Designing a minibinder against a bacterial DUF4258 domain protein

The site on this bacterial DUF4258 domain-containing protein poses a problem of mixed chemistry. Its helices, strands and loops present aromatic rings and aliphatic side chains alongside charges of both signs. A binder has to cover the nonpolar surface while finding partners for the polar groups it shields from water.

Target sequence: MWDVTDKWGNRIELTDERWQHIIEYHWELRHSLDKVLSTVRTGRRKQSLMDPHKYTYYKDFEGLPHNYTRIVVIVKLIRNNFIITAYPIRKRR

The starting design is a helical minibinder of 89 residues: NENLSPAEREARRRRRRRIIRRIRRRMRRMADRFVRRHGSLSELKQAFGVGEDAESVDDFVQSFIAQAPSLETLQRRYRRFVRFVRANQ

Modelled complex:
């Protein structure tokens, strides 16, 4: 069970069950829990156009496996704020 | 399931990861082909309501998989994805 506070003061929870879901779907994140939490803590964020309570946090990292460069974390900010999921991507530039 | 041994639970987790890996691989190929034909991800993003920030096929596929709340839902959405792509060939 983990909590992280973002730059806007929101306390956001990650449960063990949710973390197991994340790594099952994106196994490459299994050693990157600290980076997932860091993405919420200090990353940039964008509000969903389709669901105003849903936010996407993102942050770039060195040393992610398989040439991934960014972690994306999807958060629900409502009454009980929580991490829905996370995944890595390769950002083209 | 509560009745599974630790070894059986781990075997189930491995099987589920294999299913997800196969879906990801197949979706990457199909979405890449679709984007080459249609010129952008926009139609896929609109059709499935995911990956609104996605700038690449990989990003779209990772988002699509990540946002499914269960493997059953992922498989159902994947079958819909396949039908959509085939209908737009």
């Amino acid at each position: 069970m983990w909590d992280v506070t973002d730059k806007w003061g929101n306390r956001i929870e990650l449960t063990d069950e949710r973390w197991q879901h994340i790594i099952e779907y994106h196994w490459e994140l299994r050693h990157s829990l600290d980076k997932v939490l860091s993405t919420v803590r200090t990353g940039r964020r964008k509000q969903s156009l389709m669901d105003p309570h849903k936010y996407t946090y993102y942050k770039d990292f060195e040393g992610l496996p398989h040439n991934y460069t960014r972690i994306v974390v999807i958060v629900k900010l409502i009454r009980n704020n929580f991490i829905i999921t996370a995944y890595p991507i390769r950002k083209r530039r | 399931n509560e009745n599974l041994s630790p070894a059986e639970r781990e075997a189930r987790r491995r099987r589920r990861r294999r299913i997800i890996r196969r879906i990801r691989r197949r979706m990457r190929r199909m979405a890449d082909r679709f984007v080459r034909r249609h010129g952008s991800l926009s139609e896929l993003k609109q059709a499935f309501g995911v990956g609104e920030d996605a700038e690449s096929v990989d990003d779209f596929v990772q988002s699509f998989i990540a946002q499914a709340p269960s493997l059953e839902t992922l498989q159902r959405r994947y079958r819909r994805f396949v039908r959509f792509v085939r209908a737009n060939q």

All structures and binding outcomes here come from prediction, and none has been measured. Each variant is compared with the parent sequence, the best design up to that point. Replacements are always in the binder, and target residues are identified as such.

(1) With Arg24Thr and Ser70Asn, the modelled interface deteriorates. Arg24, in binder helix 1, hydrogen-bonds to target His26 and the backbone of target Tyr25, whereas the short threonine makes no lasting contact. Loop position 70 keeps its bond to target Tyr25, which uses the binder's main chain. Lost reach at position 24 is a plausible cause, though binder Arg28 and Ala66 also lose hydrogen bonds.

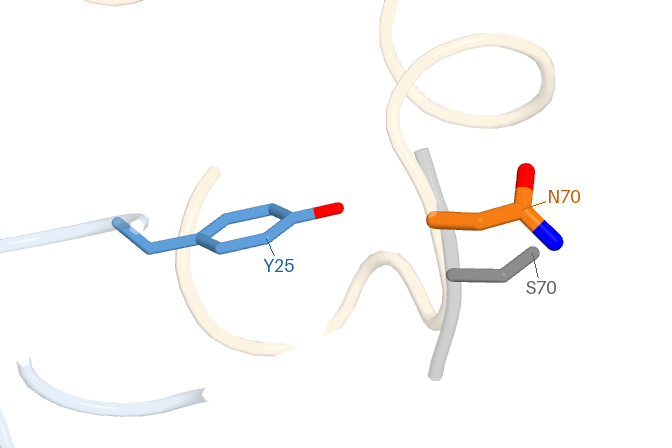
Ser70Asn beside target Tyr25, with the old side chain gray, the new one orange and target residues blue. Only one of the repeated predictions is pictured each time, with dashes for its possible hydrogen bonds; the text counts only contacts that most of the models share.

(2) Glu52Gln, Glu55Arg and Ser70Thr, all in binder loops, are predicted to diminish binding. Glu52 hydrogen-bonds to target Ser48 and the backbone of target Leu49, while the neutral glutamine only grazes that loop. Position 55 loses a marginal contact, and position 70 keeps its main-chain bond. The carboxylate at 52, a strong hydrogen-bond acceptor, may be the important loss.

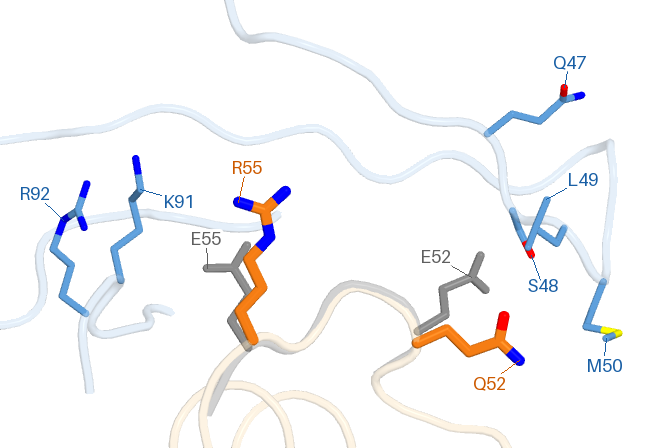
Glu52Gln and Glu55Arg with target Ser48, Leu49, Met50 and Arg92.

(3) The variant carrying Arg17Met and Gln62Ile is far less likely to bind, by the model, which cannot place it reliably. In the parent sequence, Arg17 in helix 1 lies against target Glu24 and Trp27. Gln62 in helix 3 hydrogen-bonds to target His26, Glu28, Tyr68 and the backbone of Pro88. Isoleucine's side chain can form no such bonds, but either replacement could be responsible.

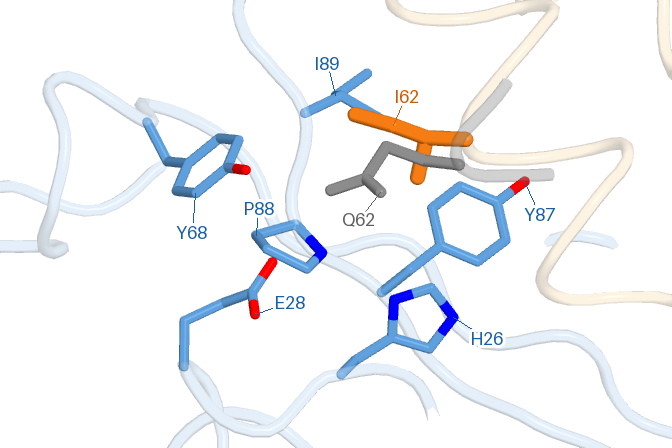
Gln62Ile among target His26, Glu28, Tyr68, Tyr87, Pro88 and Ile89.

(4) Arg16Tyr, Gly49Phe and Glu55Phe together underperform in silico. In helix 1, Tyr16 still rests against target Glu24 but cannot form arginine's salt bridge, and binder Arg17 and Ile20 lose their packing on that glutamate. In the binder loop, Phe49 gains packing on target Met50, while Phe55 only brushes target Lys46. The added aromatic surface apparently fails to offset the losses.

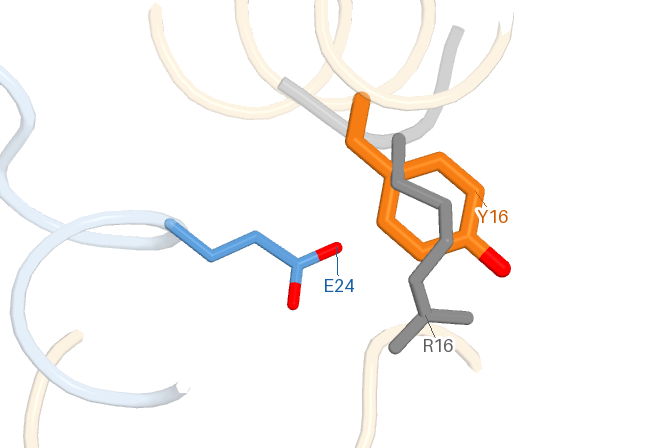
Arg16Tyr next to target Glu24.

(5) With Arg24Gln, Arg28Lys and Asp58Glu, the modelled interface improves, and this becomes the parent sequence. In helix 3, the longer Glu58 keeps the salt bridge to target Arg90 and now also packs against it and bonds to its backbone. In helix 1, Gln24 gives up arginine's hydrogen bonds, and Lys28 loses the bond to target Tyr68 while remaining near the like charge of target Arg90. Glutamate's reach is a likely benefit, although binder Gln67 and Leu74 also gain packing.

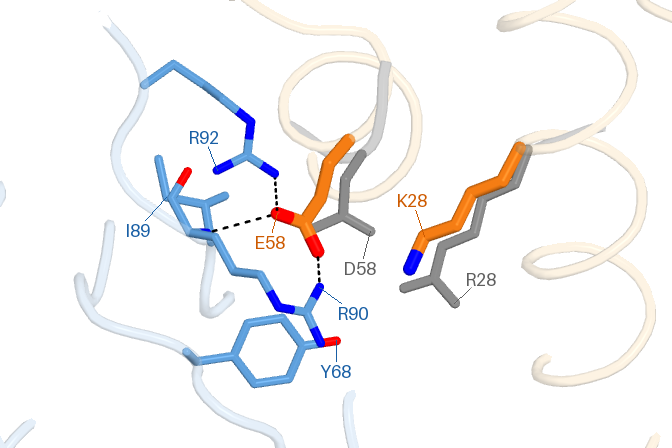
Asp58Glu and Arg28Lys with target Tyr68, Ile89, Arg90 and Arg92.

(6) Arg16Trp with Gly49Asn ranks about level with the parent sequence, which stays. Tryptophan packs on target Glu24 without a salt bridge, and Asn49, like glycine, scarcely meets target Met50. The salt bridge from position 16 thus seems dispensable here, perhaps offset by the broad ring or by a new bond from binder Asp59 to target Tyr87.

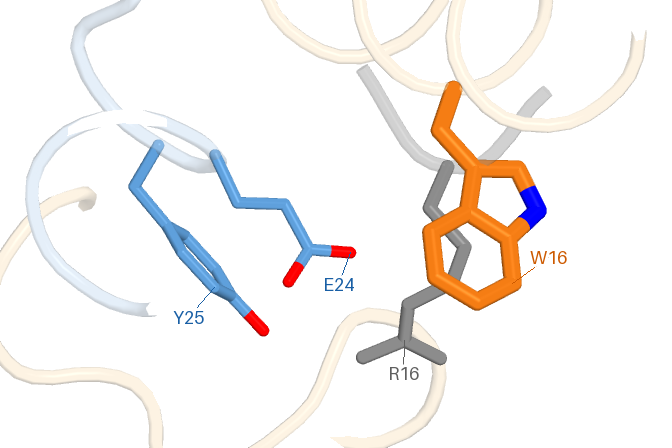
Arg16Trp beside target Glu24 and Tyr25.

(7) Arg17Ala, Ala66Tyr and Ala68Leu are predicted to diminish binding sharply, leaving no trustworthy docked arrangement. Ala66, in helix 3, sits against target Thr85 and Tyr87, with its main chain bonded to target His21 and Thr85. A tyrosine probably cannot fit so close an approach. However, the variant also removes the arginine lying on target Trp27 and enlarges loop residue 68, previously at the fringe of the contact.

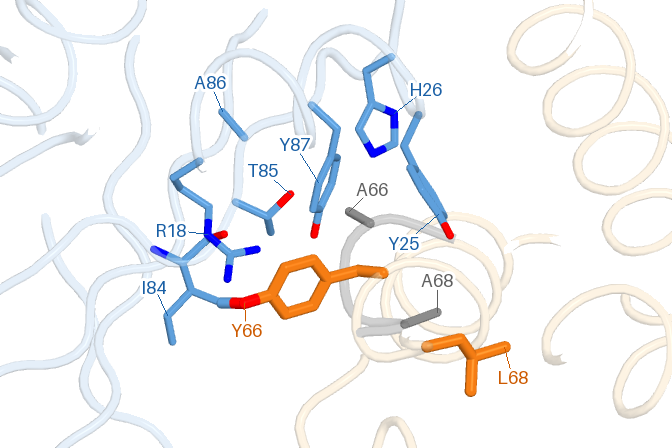
Ala66Tyr and Ala68Leu near target Tyr25, His26, Thr85 and Tyr87.

(8) Asp59Glu and Gln67Phe, both in helix 3, are predicted to boost binding and are carried forward. Position 59 packs on target Ile89 as before. Phe67 gives up glutamine's hydrogen bond to target Lys54 but extends its packing from target Ile74 to Ile84 and Thr85. Covering this largely nonpolar strand surface with a ring probably explains the gain, which comes despite binder Glu52 losing some loop contacts.

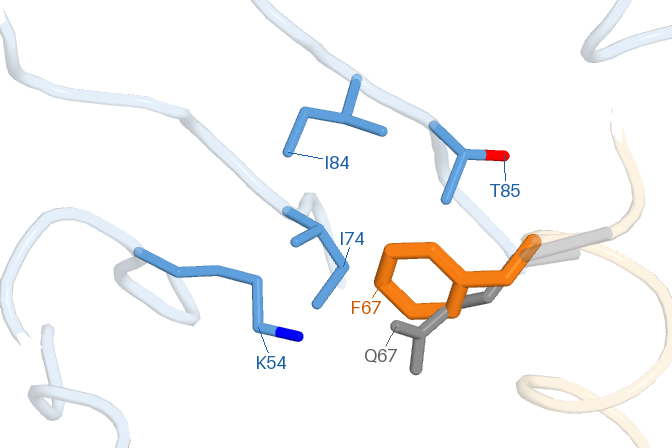
Gln67Phe with target Lys54, Ile74, Ile84 and Thr85.

(9) The combination of Ile20Met, Phe67Tyr and Leu74Val ranks far worse, and the model finds no dependable placement. In the parent sequence, Ile20 in helix 1 and Leu74 in helix 4 both pack on target Tyr25. Reshaping both may loosen the hold on that ring, while Tyr67 could push a hydroxyl into the nonpolar strand patch. These effects cannot be separated.

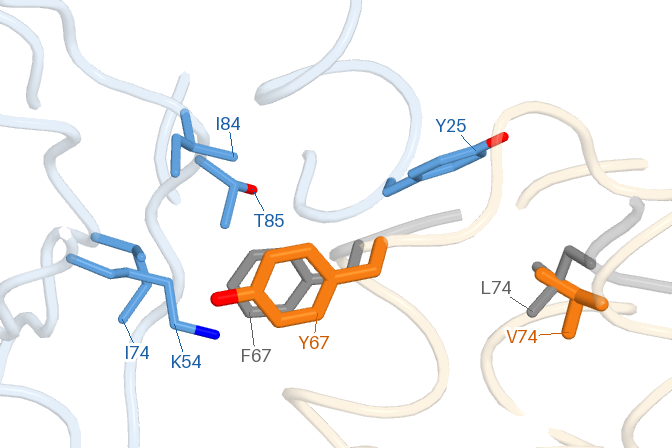
Phe67Tyr and Leu74Val with target Tyr25, Ile74, Ile84 and Thr85.

(10) With the loop replacements Glu52Lys, Asp53Asn and Ala68Met, the modelled interface deteriorates severely. Glu52 bonds to target Ser48, packs on target Met50 and forms a salt bridge with target Lys54, whereas lysine retains only a glancing contact with the methionine. Charge reversal is the likeliest cause. Asn53 loses only marginal contacts and Met68 keeps its main-chain bond to target His21, though binder Phe67 slips off target Ile84.

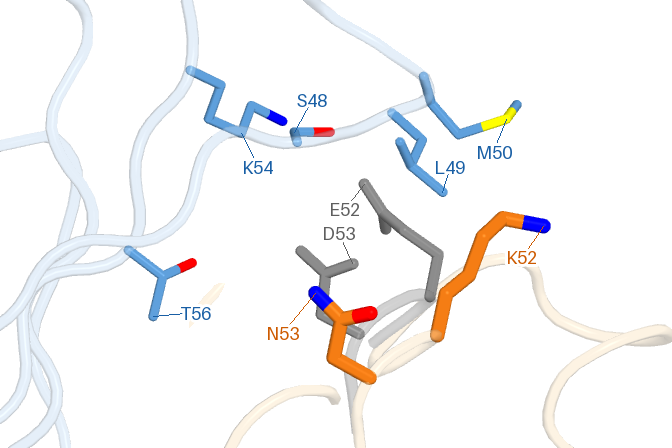
Glu52Lys and Asp53Asn with target Ser48, Leu49, Met50, Lys54 and Thr56.

(11) Arg17Leu, Glu52Trp and Ala66Ile underperform by a wide margin in silico, and the binder's placement becomes uncertain. The variant removes the arginine against target Trp27, removes the acid paired with target Lys54, and puts a branched side chain beside target Thr85 and Tyr87. Any of these could be enough.

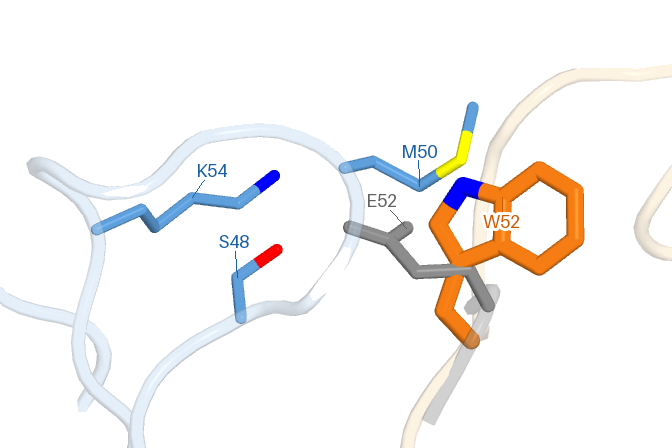
Glu52Trp, laid onto the parent sequence's pose, with target Ser48, Met50 and Lys54.

(12) A variant with Arg16Ile, Gln24Arg and Ile65Val is much less likely to bind, by the model. Ile16 trades the salt bridge to target Glu24 for packing, while Arg24 gains a salt bridge to target Glu28 and a bond to the backbone of target Tyr25. Val65, in helix 3, still meets target Tyr25 and His26, but binder Glu58 and Gln62 lose contacts with target Arg90 and Ile89, respectively. The smaller valine may seat this helix differently.

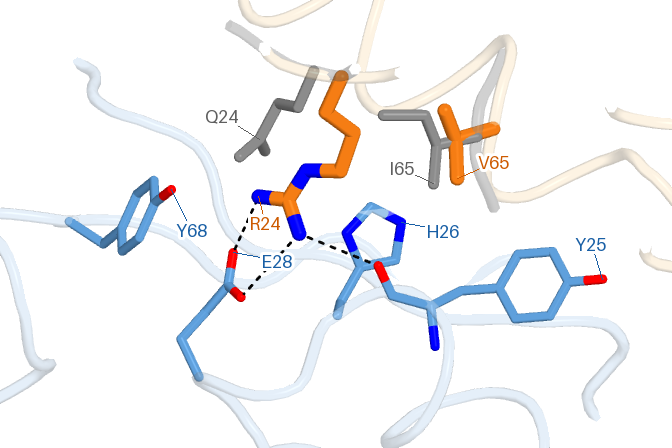
Gln24Arg and Ile65Val with target Tyr25, His26, Glu28 and Tyr68.

(13) Ile65Val paired with Leu71Ile ranks far worse. Valine again touches target Tyr25 and His26, and binder Gln62 again leaves target Ile89. In helix 4, Ile71 loses the main-chain bond that leucine makes to target Tyr25, perhaps because branching near the backbone hinders the approach. Valine's recurrence casts suspicion on it without isolating it.

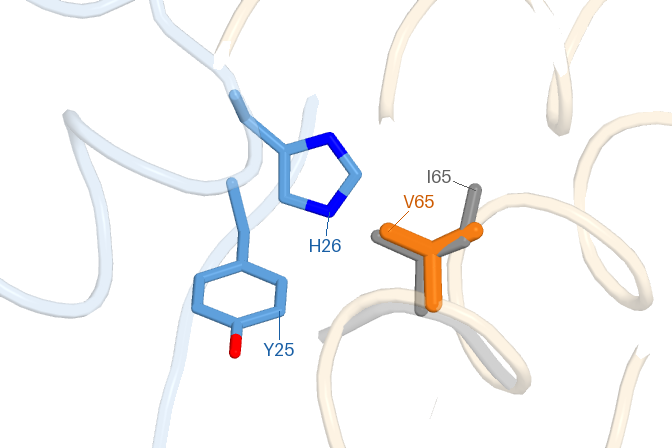
Ile65Val against target Tyr25 and His26.

(14) Lys28Trp and Ile65Phe are predicted to diminish binding greatly. Trp28 removes a positive charge near target Arg90 but finds no stable contact. Phe65 hardly reaches target Tyr25 and His26, and binder Gln62, Ala66 and Phe67 all lose contacts. The rigid ring probably fits poorly, disturbing its neighbours along helix 3.

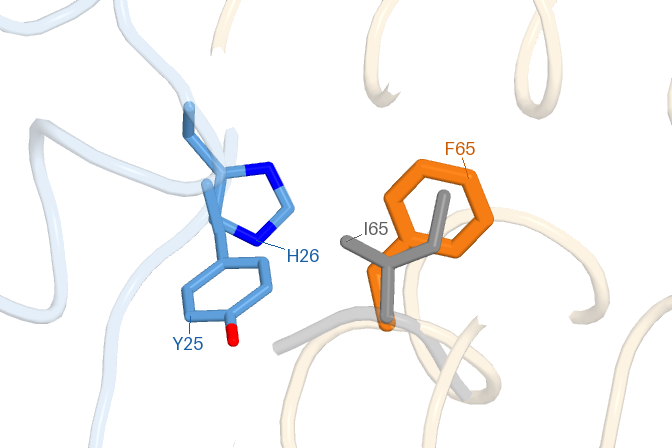
Ile65Phe beside target Tyr25 and His26.

(15) The modelled interface deteriorates with Ile65Leu, Ala66Val and Phe67Met. Leu65 keeps target His26 but loses Tyr25. Val66 moves its main-chain bond from target Thr85 to His21, and its packing from target Tyr87 toward Tyr25 and His26. Met67 covers only Ile84 of the target's strand patch. All these side chains are nonpolar, which suggests that shape matters along this stretch.

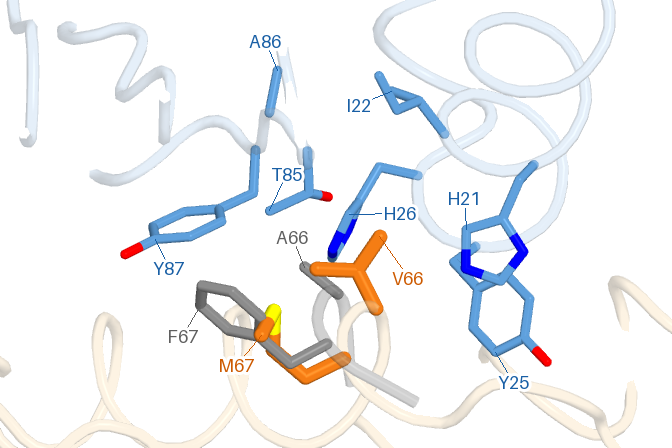
Ala66Val and Phe67Met with target His21, Tyr25, His26, Thr85 and Tyr87.

(16) Glu55Lys with Ser63Thr underperforms heavily in silico. Lys55 brings a positive charge close to target Lys46, where repulsion is expected. In helix 3, Thr63 hydrogen-bonds to target Tyr87 where serine packs against it, and binder Glu59 and Gln62 lose their packing on target Ile89. Both the charge and the added bulk may contribute.

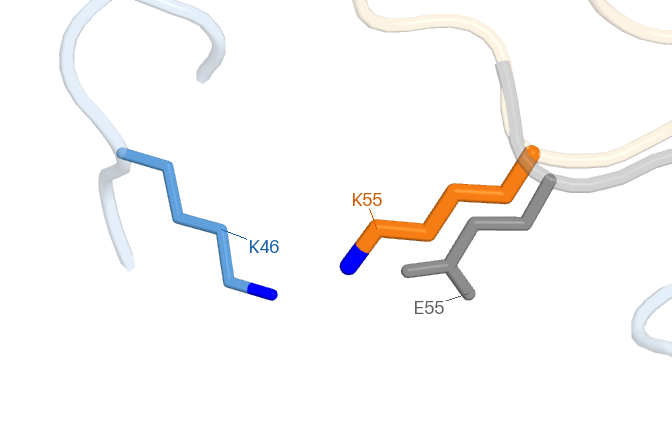
Glu55Lys next to target Lys46.

(17) Asp53Met and Glu55Asp make the design less likely to bind, by the model. Met53 gains packing on target Lys46 and Thr56, while the shorter Asp55 loses a faint contact with that lysine. The contacts do not explain the decline, although removing negative charge near a lysine could play a part.

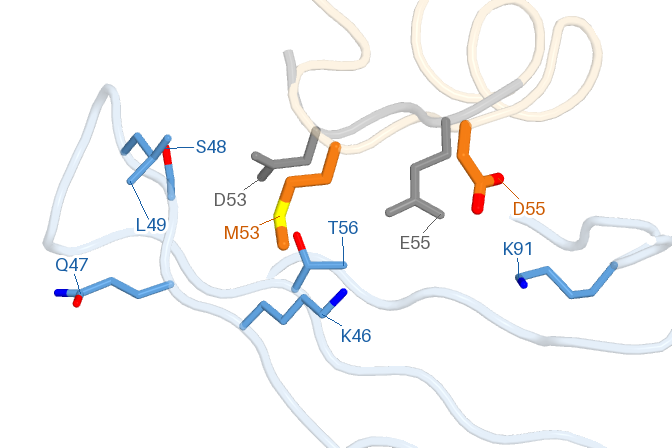
Asp53Met and Glu55Asp with target Lys46, Ser48, Leu49 and Thr56.

(18) Arg16Met together with Ser63Asn ranks far worse. Met16 packs on target Glu24 and Tyr25 in place of the salt bridge, and binder Ile20 loses contact with the glutamate. Asn63 both packs on and hydrogen-bonds to target Tyr87. Since variant 6 tolerates losing the salt bridge, enlarging position 63 is suspect, though the contacts show no clear defect there.

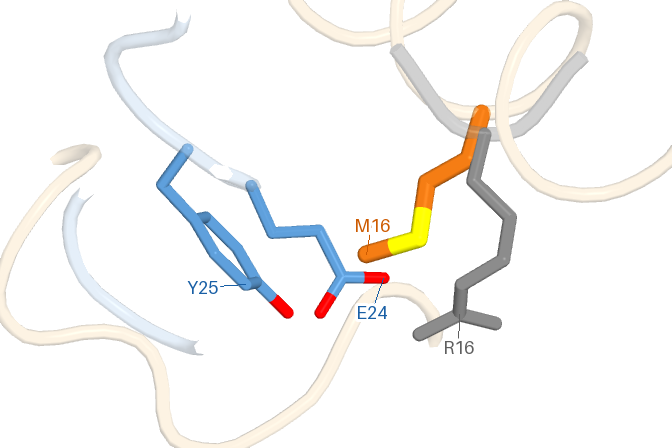
Arg16Met with target Glu24 and Tyr25.

(19) Gln24Arg and Ala66Ser are predicted to boost binding, and both are kept. Arg24 regains its hydrogen bonds to target His26 and the backbone of target Tyr25. Ser66 still packs on target Thr85 and Tyr87, adds a bond to target His26, and moves its main-chain bond to target His21. Binder Gln62 and Ser63 lose some contacts. Serine seems small enough to fit while supplying a polar partner, but it cannot be credited separately from the arginine.

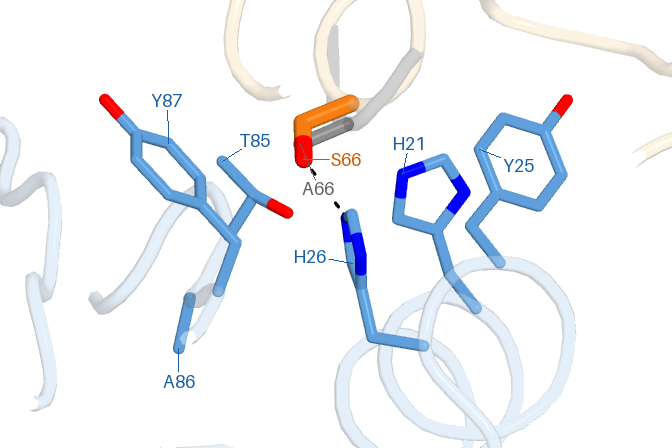
Ala66Ser among target His21, Tyr25, His26, Thr85 and Tyr87.

Variant 19 is the best design overall, ranking far above the start with a confidently modelled interface. It carries Arg28Lys, Asp58Glu, Asp59Glu, Ala66Ser and Gln67Phe, with position 24 back at arginine.

Final sequence: NENLSPAEREARRRRRRRIIRRIRRRMKRMADRFVRRHGSLSELKQAFGVGEDAESVEEFVQSFISFAPSLETLQRRYRRFVRFVRANQ

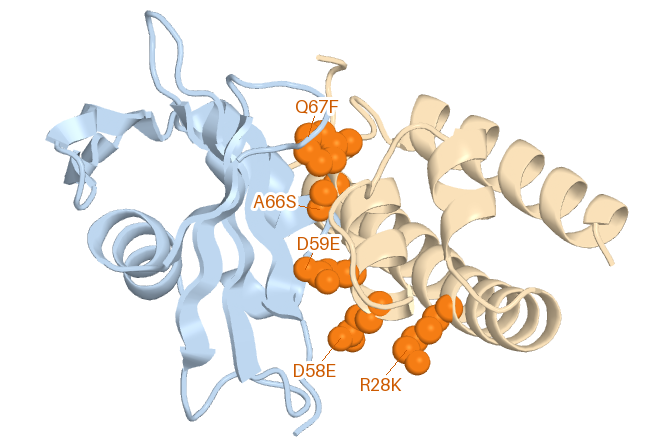
The final complex, with the target pale blue, the binder pale orange and side chains that differ from the start as orange spheres.

For this target, the predictions favor a closely fitted helix 3. Binder Gln62 supplies an amide by target His26 and Pro88, Ile65 packs on target Tyr25, and Phe67 covers target Ile74, Ile84 and Thr85. Positions 63 and 66 fare best when small, with serine at both. Around target Tyr25, the favored arrangement combines packing from binder Ile20, the long hydrogen-bonding Arg24, and main-chain bonds from binder residues 68, 70 and 71.

At the edges, the predictions favor complementary charges: binder Glu52 for target Lys54, Glu58 for target Arg90 and, less strictly, Arg16 for target Glu24. Binder Glu59 lies on target Ile89 and Arg17 on target Trp27. Every variant lacking Arg17 loses its reliable placement, although each also alters position 62 or 66.

The models argue against positive charge at binder positions 52 and 55, larger side chains at 63, bulky ones at 66, and reshaping Ile65 or Phe67. Because the replacements come in groups, these preferences are inferences, firmest where several variants agree.